# Editing a minibinder against the acetolactate synthase small subunit

The starting design was a 79-residue minibinder that laid one of its strands alongside a strand of its target, the acetolactate synthase small subunit from Actinomycetes. All structures and outcomes here are computed predictions, and real binding may differ.

Target sequence: MGEGHLSMTTNQQQAPTGTPDYVMSPNSQTLSVLVENKPGALTRVTALFSRRGYNISSLAVGPTEHPEISRITVVVDVEQHRLEQITKQLNKLVNVLKIVQLDPRQTVQRELILIKVTADSSTRTPVLEIVQMFRAKVVDAASDSVTIEATGTQDKLTALLGMLEEFGIREIVKSGEVAIGRGGRAITDRALLS

Starting binder: MTPEERRRFREALERGIVAVVYRSESPEVIERLRRAGIPVFVIDDDDPEMLQAMVEVAQEVGRPFLLLVNPDAFLARLS

Predicted complex (target, then binder):
């Protein structure tokens, strides 16, 4: 009986890394784009990002305090000159009201991720303890895996993934980042939108 | 958007992350997202009124949704 053979096979089947890049590059820029809630507005914004080959995968589309205005949050990996080009192109789009480049030091940002982790009867309890430690949520459980929903900053999510890595991360799905400026000023100032 | 579609989208958005994908994307991408546990809503590329309705629901719920512009890149981290 080859006990060593069984151990080697099991170890070799664990996912070596599924760690996404949570560290923003030096050229990572966050844009907050305000658009009117009208047919075609969002479609035109998405088409711009699709056609230009910018390194993004999704747009987080959400509400603002004004029901007729939506906020699109996108992180693009471009240098400042190209960011100016993107901004000019967005400003030409119908129903784009305002574009703000957010300063990372003056911004609160959050991201949601889903993480599928290997968890069998011997490892499930340690995984669940880590979930509790990070105040994350189990959203699915199977005999050999647990799927975890977590929300937080890049630092929190990086730490969570680091602690889960020893169990085997099978899949990670990111929501895209949302961000808002710190303090009391709003980019949706009514005087600029009325 | 039918009343049934609106209710399904609202309920999904209230529970967590929701992805909106264009029908022109491959069925394989959609299936991979669903296996990851993300509710997926498919829209036609030429239906801005459906997307508008989804934006209105997001306003009512107070939560964002993801609109995938490059689903293959989005899923590149799943393997």
């Amino acid at each position: 009986m080859g006990e060593g053979h069984l151990s080697m096979t099991t170890n070799q089947q664990q996912a070596p890394t599924g760690t996404p890049d949570y560290v923003m590059s030096p050229n990572s820029q966050t844009l907050s784009v305000l658009v009117e809630n009208k047919p075609g507005a969002l479609t035109r914004v998405t088409a711009l990002f699709s056609r230009r080959g910018y390194n993004i995968s999704s747009l987080a589309v959400g509400p603002t305090e004004h029901p007729e205005i939506s906020r699109i949050t996108v992180v693009v990996d471009v240098e400042q000159h190209r960011l100016e080009q993107i901004t000019k192109q967005l400003n030409k789009l119908v129903n784009v009201l305002k574009i703000v480049q957010l300063d990372p030091r003056q911004t609160v940002q959050r991201e949601l991720i889903l993480i599928k982790v290997t968890a069998d009867s011997s490892t499930r309890t340690p995984v669940l303890e880590i979930v509790q430690m990070f105040r994350a949520k189990v959203v699915d459980a199977a005999s050999d895996s647990v799927t975890i929903e977590a929300t937080g900053t890049q630092d929190k999510l990086t730490a969570l993934l680091g602690m889960l890595e020893e169990f085997g991360i099978r899949e990670i799905v990111k929501s895209g980042e949302v961000a808002i400026g710190r303090g009391g000023r709003a980019i949706t100032d009514r005087a600029l939108l009325s | 958007m039918t009343p049934e579609e609106r209710r399904r989208f609202r309920e999904a958005l209230e529970r967590g992350i929701v992805a909106v994908v264009y029908r022109s994307e491959s069925p394989e991408v959609i299936e991979r997202l669903r296996r990851a546990g993300i509710p997926v809503f498919v829209i036609d590329d030429d239906d801005p009124e459906m997307l508008q309705a989804m934006v209105e629901v997001a306003q009512e719920v107070g939560r964002p949704f993801l609109l995938l512009v490059n689903p293959d890149a989005f899923l590149a981290r799943l393997s």

Binder F65, L67, V69 and N70 made backbone hydrogen bonds with target V61, L59 and S57. Beside them, the binder's third helix placed Q52 against the target's N37–P39 loop and Q59 against target P63 and P67. Each mutant was made from the best design so far, called the parent.

## D45->R + V69->L

Binder loop residue D45 had no steady contact, while V69, just past the pairing strand, rested on target T46 and L59. With both edited, predicted binding rose, and the mutant became the parent.

L69 kept its predecessor's contacts and also reached target I56, while R45 only grazed target T43 and S50. The longer leucine may have filled the hydrophobic patch better, though neither edit was tested alone.

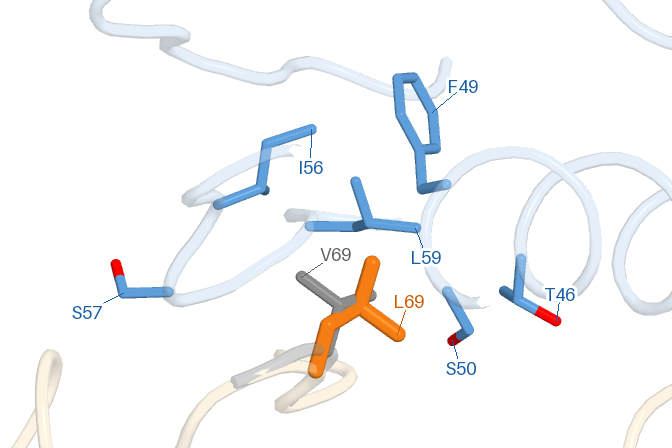
V69->L near target T46, I56 and L59, with the old side chain gray, the new one orange and target residues blue. In every panel, a dashed line is a polar contact in that particular model; some don't hold up in repeat predictions, and the text doesn't count them.

## I17->E + G37->F

In the binder's loops, I17 lay against target S175 and G37 had no regular partner. Modelled recognition of the target was about the same in this mutant, so the parent stayed.

The binder shifted. E17 formed a backbone hydrogen bond with target K174 but sat near the like charge of target E111, and F37 brushed target I169, R170 and I172. Binder Q52 lost its hydrogen bond to target N37. Gains and losses may have cancelled.

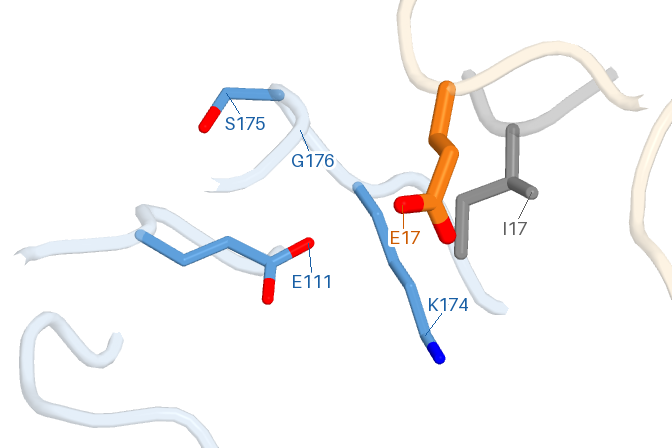
I17->E with target E111, K174 and S175.

## G16->N + V55->L + L66->V

Binder G16 sat in a loop without steady contact, helical V55 lightly touched target N37, L42, V61 and S70, and strand residue L66 met target A60. Predicted affinity after these edits stood far below the parent's.

No reliable pose emerged, so there were no new contacts to read. Crowding at position 55 or lost reach at 66 are plausible causes, but the edits cannot be separated.

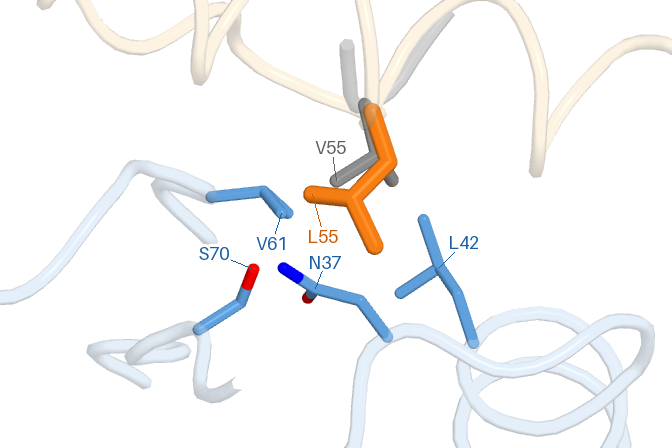
V55->L with target N37, L42, V61 and S70.

## R15->I + Q59->M

R15, in the binder's first helix, made no lasting contact. Binder Q59 leaned on target P63 and P67 and hydrogen-bonded to the backbone of target I69. On this prediction, the pair would make binding much weaker.

The mutant could not be placed with confidence. Methionine cannot replace glutamine's side-chain hydrogen bond, which may explain the loss, although R15->I could also have contributed.

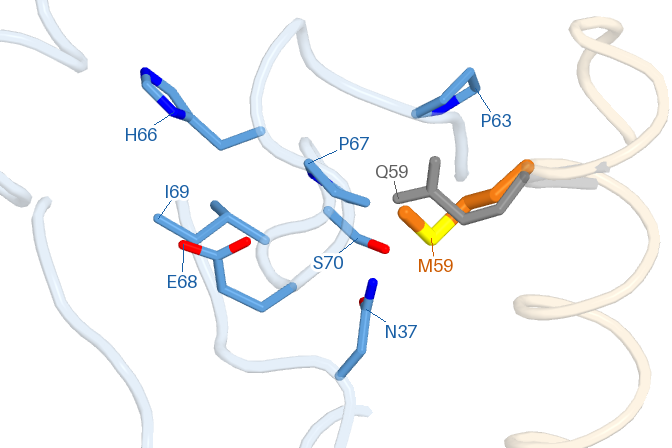
Q59->M with target P63, P67 and I69.

## Q59->H

The same binder glutamine, set against the two target prolines and bonded to target I69, was next changed alone. Computed affinity turned out higher, and H59 was carried forward.

Histidine kept both proline contacts and hydrogen-bonded to target N37 and S70. Its ring probably suited this site by offering a flat face for packing along with nitrogens for polar partners.

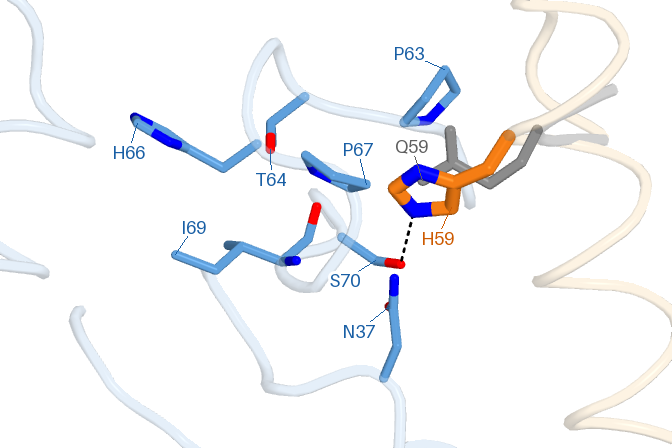
Q59->H with target N37, P63, P67 and S70.

## A58->S

A58, on the binder's third helix, just reached target V61 and P63. With serine there, binding held steady in the model, and the edit was set aside.

S58 skimmed the same residues plus target G62, and binder L78 picked up target V173. A small side chain making such light contact apparently had little influence.

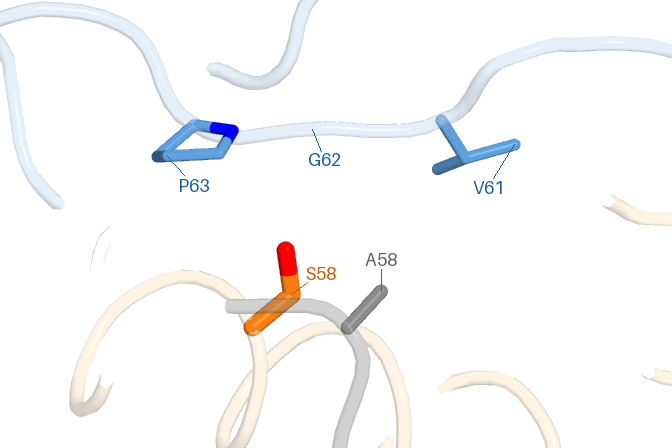
A58->S with target V61, G62 and P63.

## Y22->D + N70->D

Y22, on the binder's first strand, hydrogen-bonded to target T46, and loop residue N70 paired through its backbone with target S57. In the double mutant, predicted recognition was better, and both edits were kept.

D22 had no steady contact, so the tyrosine's bond seemed dispensable here. D70 retained the backbone bond and also nestled against target S57, while binder F74 gained target S58. A closer fit along that strand may have helped, but neither edit can take the credit alone.

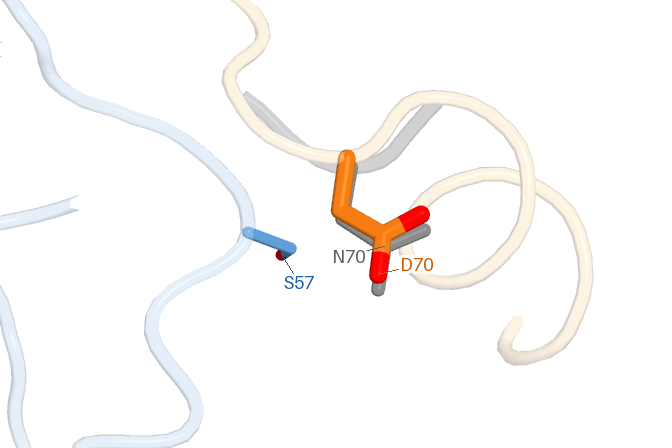
N70->D with target S57.

## E25->T + I38->F

Of these binder loop residues, E25 had no stable partner and I38 contacted target L114 and V173. Expected affinity after the edits stood above the parent's, making this the new parent.

T25 remained uninvolved, and F38 kept only target V173. Binder L51 and V55 gained contacts with target T43 and N37 respectively, while binder I17 lost target L114. The helix may have seated better, but contacts at the edited positions do not explain the gain.

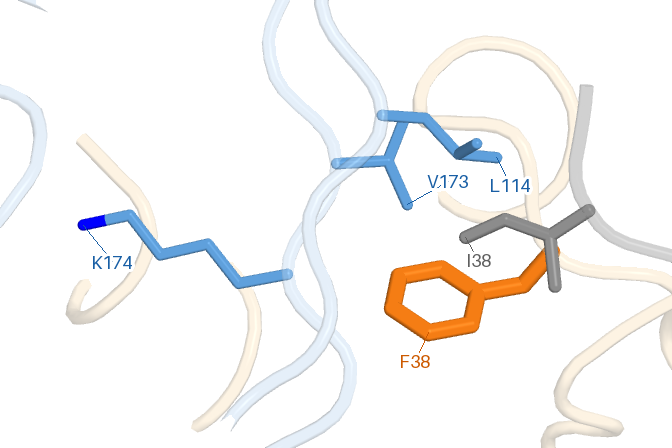
I38->F with target L114, V173 and K174.

## S26->P + P48->A + V55->I

Binder loop residue S26 had no steady contact. On the third helix, P48 grazed target G40 and T43, and V55 rested on target N37. The prediction was that these edits would weaken binding, and they were dropped.

In a shifted pose, A48 met target P39, I55 met target L42 and V61, and P26 found no partner. Binder L69 lost target L59. Both mutants with a larger residue at 55 fared worse, suggesting limited room, though each carried other edits.

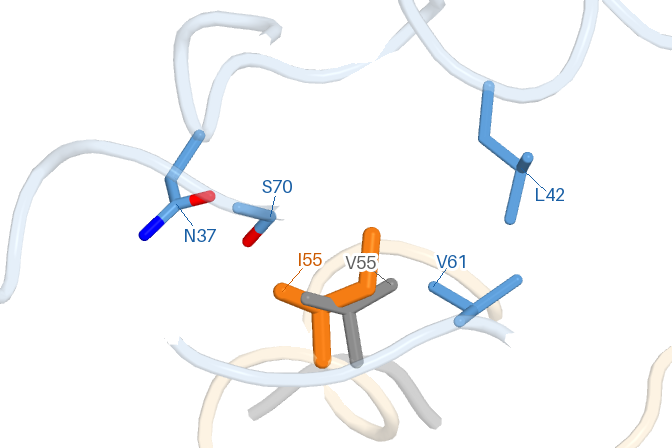
V55->I with target N37, L42, V61 and S70.

## R35->N + L51->A

R35, on the binder's second helix, brushed target E171, and L51, on the third, lay against target L42 and T43. Modelled affinity turned out essentially unchanged, and the parent was retained.

N35 made no steady contact, while A51 still reached target L42. Binder R45 gained target T46 as binder L69 lost it. Leucine's bulk at 51 therefore seemed unnecessary in this setting.

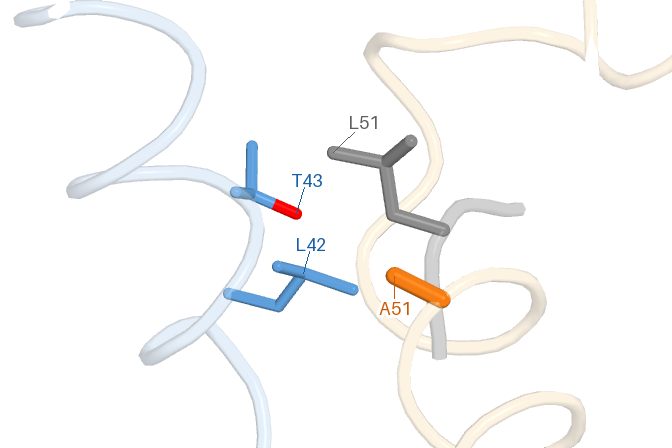
L51->A with target L42 and T43.

## A58->S + L67->M + R77->T

Binder strand residue L67 pressed against target L42, T46 and L59. In the binder's helices, A58 skimmed target P63, and R77 skimmed target N55 and S57. With all three edited, predicted binding rose, and the mutant became the parent.

The pose shifted. M67 kept its backbone bond to target L59 but lost leucine's packing, T77 met target T153, and S58 touched only lightly. Binder I17 gained target I130 and M163, and binder F38 gained target M133, although binder L69 lost target T46.

This hydrophobic contact with the target's helices may account for the gain. A58->S had been neutral in an earlier parent, which points toward the other edits or the combination.

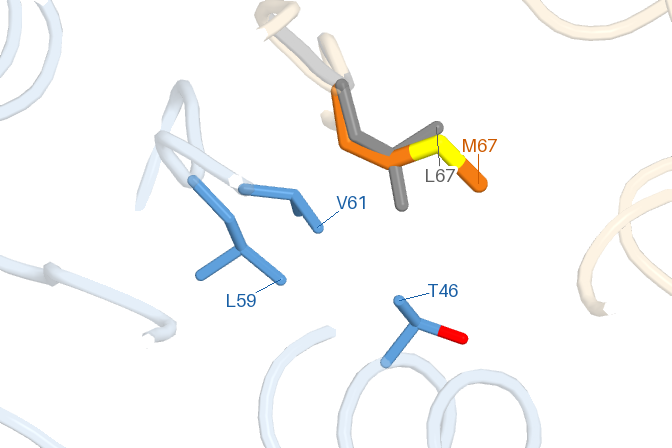
L67->M with target T46, L59 and V61.

## H59->N + D70->H

Binder H59 now hydrogen-bonded to target N37 and S70 and the backbones of P67 and I69, while binder D70 held target S57. In this mutant, computed recognition was far poorer.

The model gave no dependable pose. Asparagine may have been too short to span histidine's partners, or a ring at 70 may have disturbed the strand pairing.

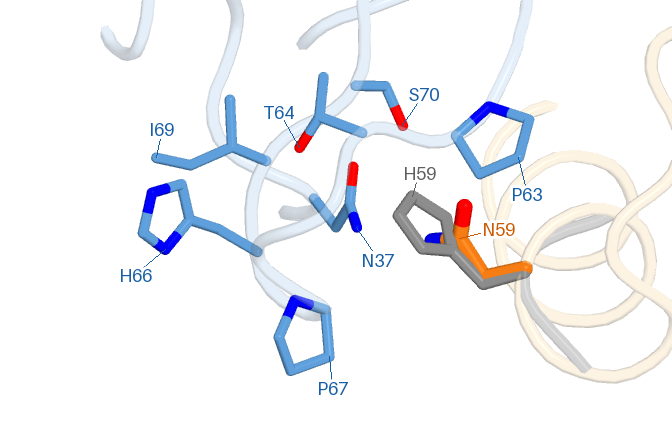
H59->N with target N37, P67, I69 and S70.

## I17->F + L66->F + L69->V

Binder I17 sat among target I130, M133, F134 and M163. Binder L66 touched target A60, A159 and M163, and binder L69 touched target F49, S57 and L59. Predicted affinity after these edits fell far below the parent's.

The binder moved, leaving F17 on target L112 and L114, F66 on target A60 and S175, and V69 on target S50 and L59. Binder F38 and P64 also lost their contacts with the target's helices. The aromatic rings may have been too bulky for that surface, though shortening residue 69 could have mattered too.

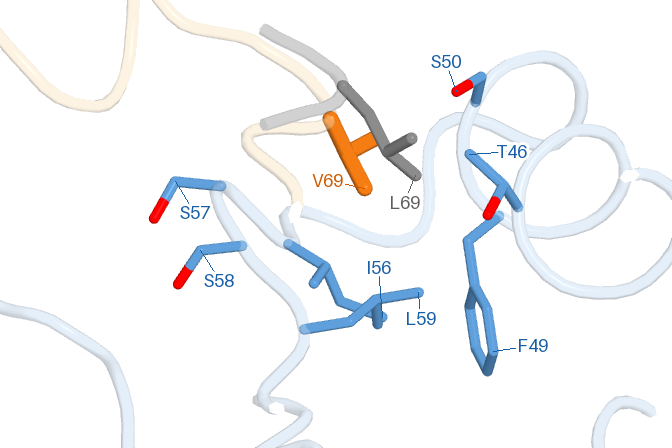
L69->V with target F49, S50, S57 and L59.

## F74->H

F74, on the binder's fourth helix, made glancing contact with target S57, S58 and A159. On this prediction, histidine would make binding weaker, so phenylalanine stayed.

H74 hydrogen-bonded to the backbones of target S57 and K174, but the pose changed. Binder I17 lost target I130 and M163, and binder F38 traded target M133 for V173. The new polar bonds probably did not repay the lost hydrophobic packing.

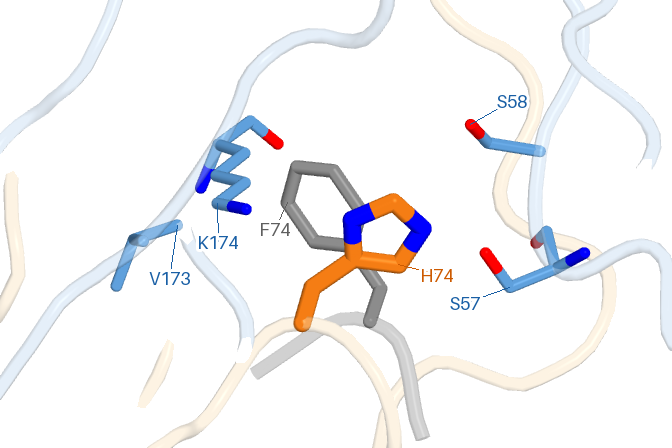
F74->H with target S57, S58, V173 and K174.

## Q52->I

From the binder's third helix, Q52 hydrogen-bonded to the backbones of target N37 and K38 and lay against K38 and P39. Expected affinity following the edit turned out much lower.

I52 still touched target N37 and K38, but without those bonds. A loop's exposed backbone benefits from polar partners, and a hydrocarbon side chain likely covered it without satisfying it.

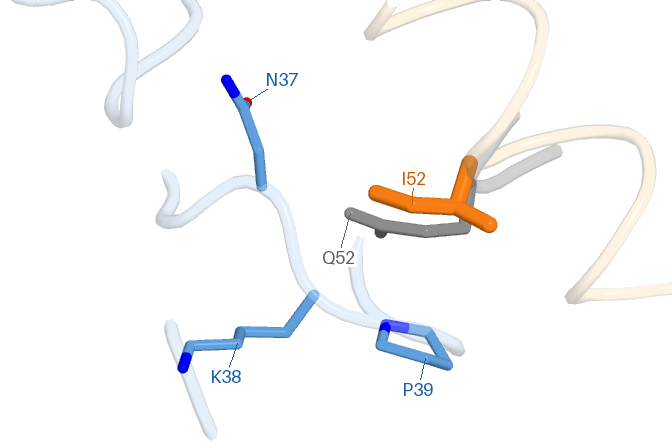
Q52->I with target N37, K38 and P39.

## H59->E + M67->L + L69->V

Binder H59 bridged target N37 and S70, M67 paired with the backbone of target L59, and L69 rested on target F49, S57 and L59. With these edits, modelled binding dropped sharply, and the parent stood.

No pose was trustworthy enough to interpret. L67 and V69 had both been tolerated in the starting design, which casts suspicion on glutamate, whose charged side chain cannot donate hydrogen bonds to backbone carbonyls. Still, the two reversions might have suited this parent poorly.

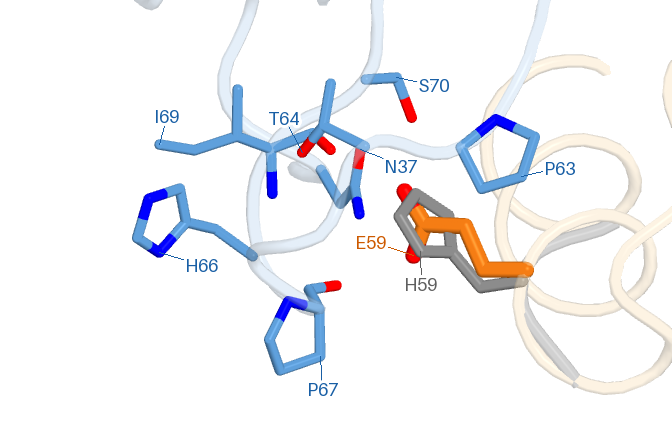
H59->E with target N37, P63, P67, I69 and S70.

## The final design

The best design was the mutant made by A58->S + L67->M + R77->T, which also inherited Y22->D + E25->T + I38->F + D45->R + Q59->H + V69->L + N70->D. Its interface was modelled with confidence, and its predicted binding was far better than the starting design's.

Final binder: MTPEERRRFREALERGIVAVVDRSTSPEVIERLRRAGFPVFVIDRDDPEMLQAMVEVSHEVGRPFLMLLDPDAFLATLS

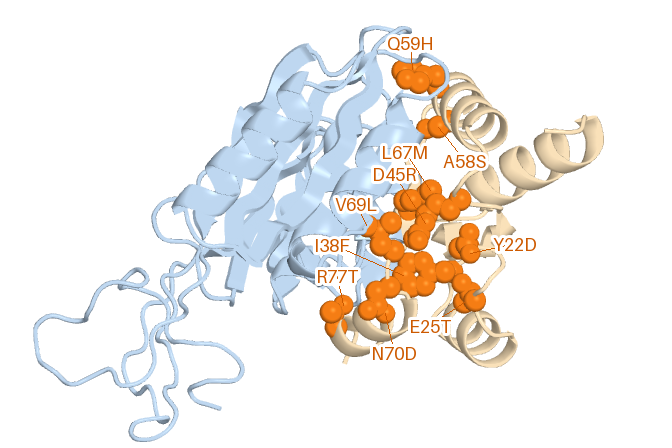
The final complex, with the target pale blue, the binder pale orange and side chains that differ from the start as orange spheres.

## What this target wants

The predictions favored a binder that paired its backbone at positions 65, 67, 69 and 70 with target V61, L59 and S57. The clearest side-chain preferences, each supported by a single edit, were on the neighboring binder helix: glutamine at 52 to bond with the target's N37–K38 backbone, and histidine at 59 to lie on the target's prolines while bonding to N37 and S70.

They also favored hydrophobic packing, with binder I17, F38 and L66 on the target helices around M133 and M163, and binder L69 near target F49 and L59, though that evidence came from combined edits. Binder positions 51 and 58 appeared more forgiving.

The changes to avoid, by these predictions, were isoleucine at binder position 52 and histidine in place of F74. Less certainly, they also argued against methionine, asparagine or glutamate at 59, extra bulk at 55, aromatic rings at 17 and 66, and a return to valine at 69.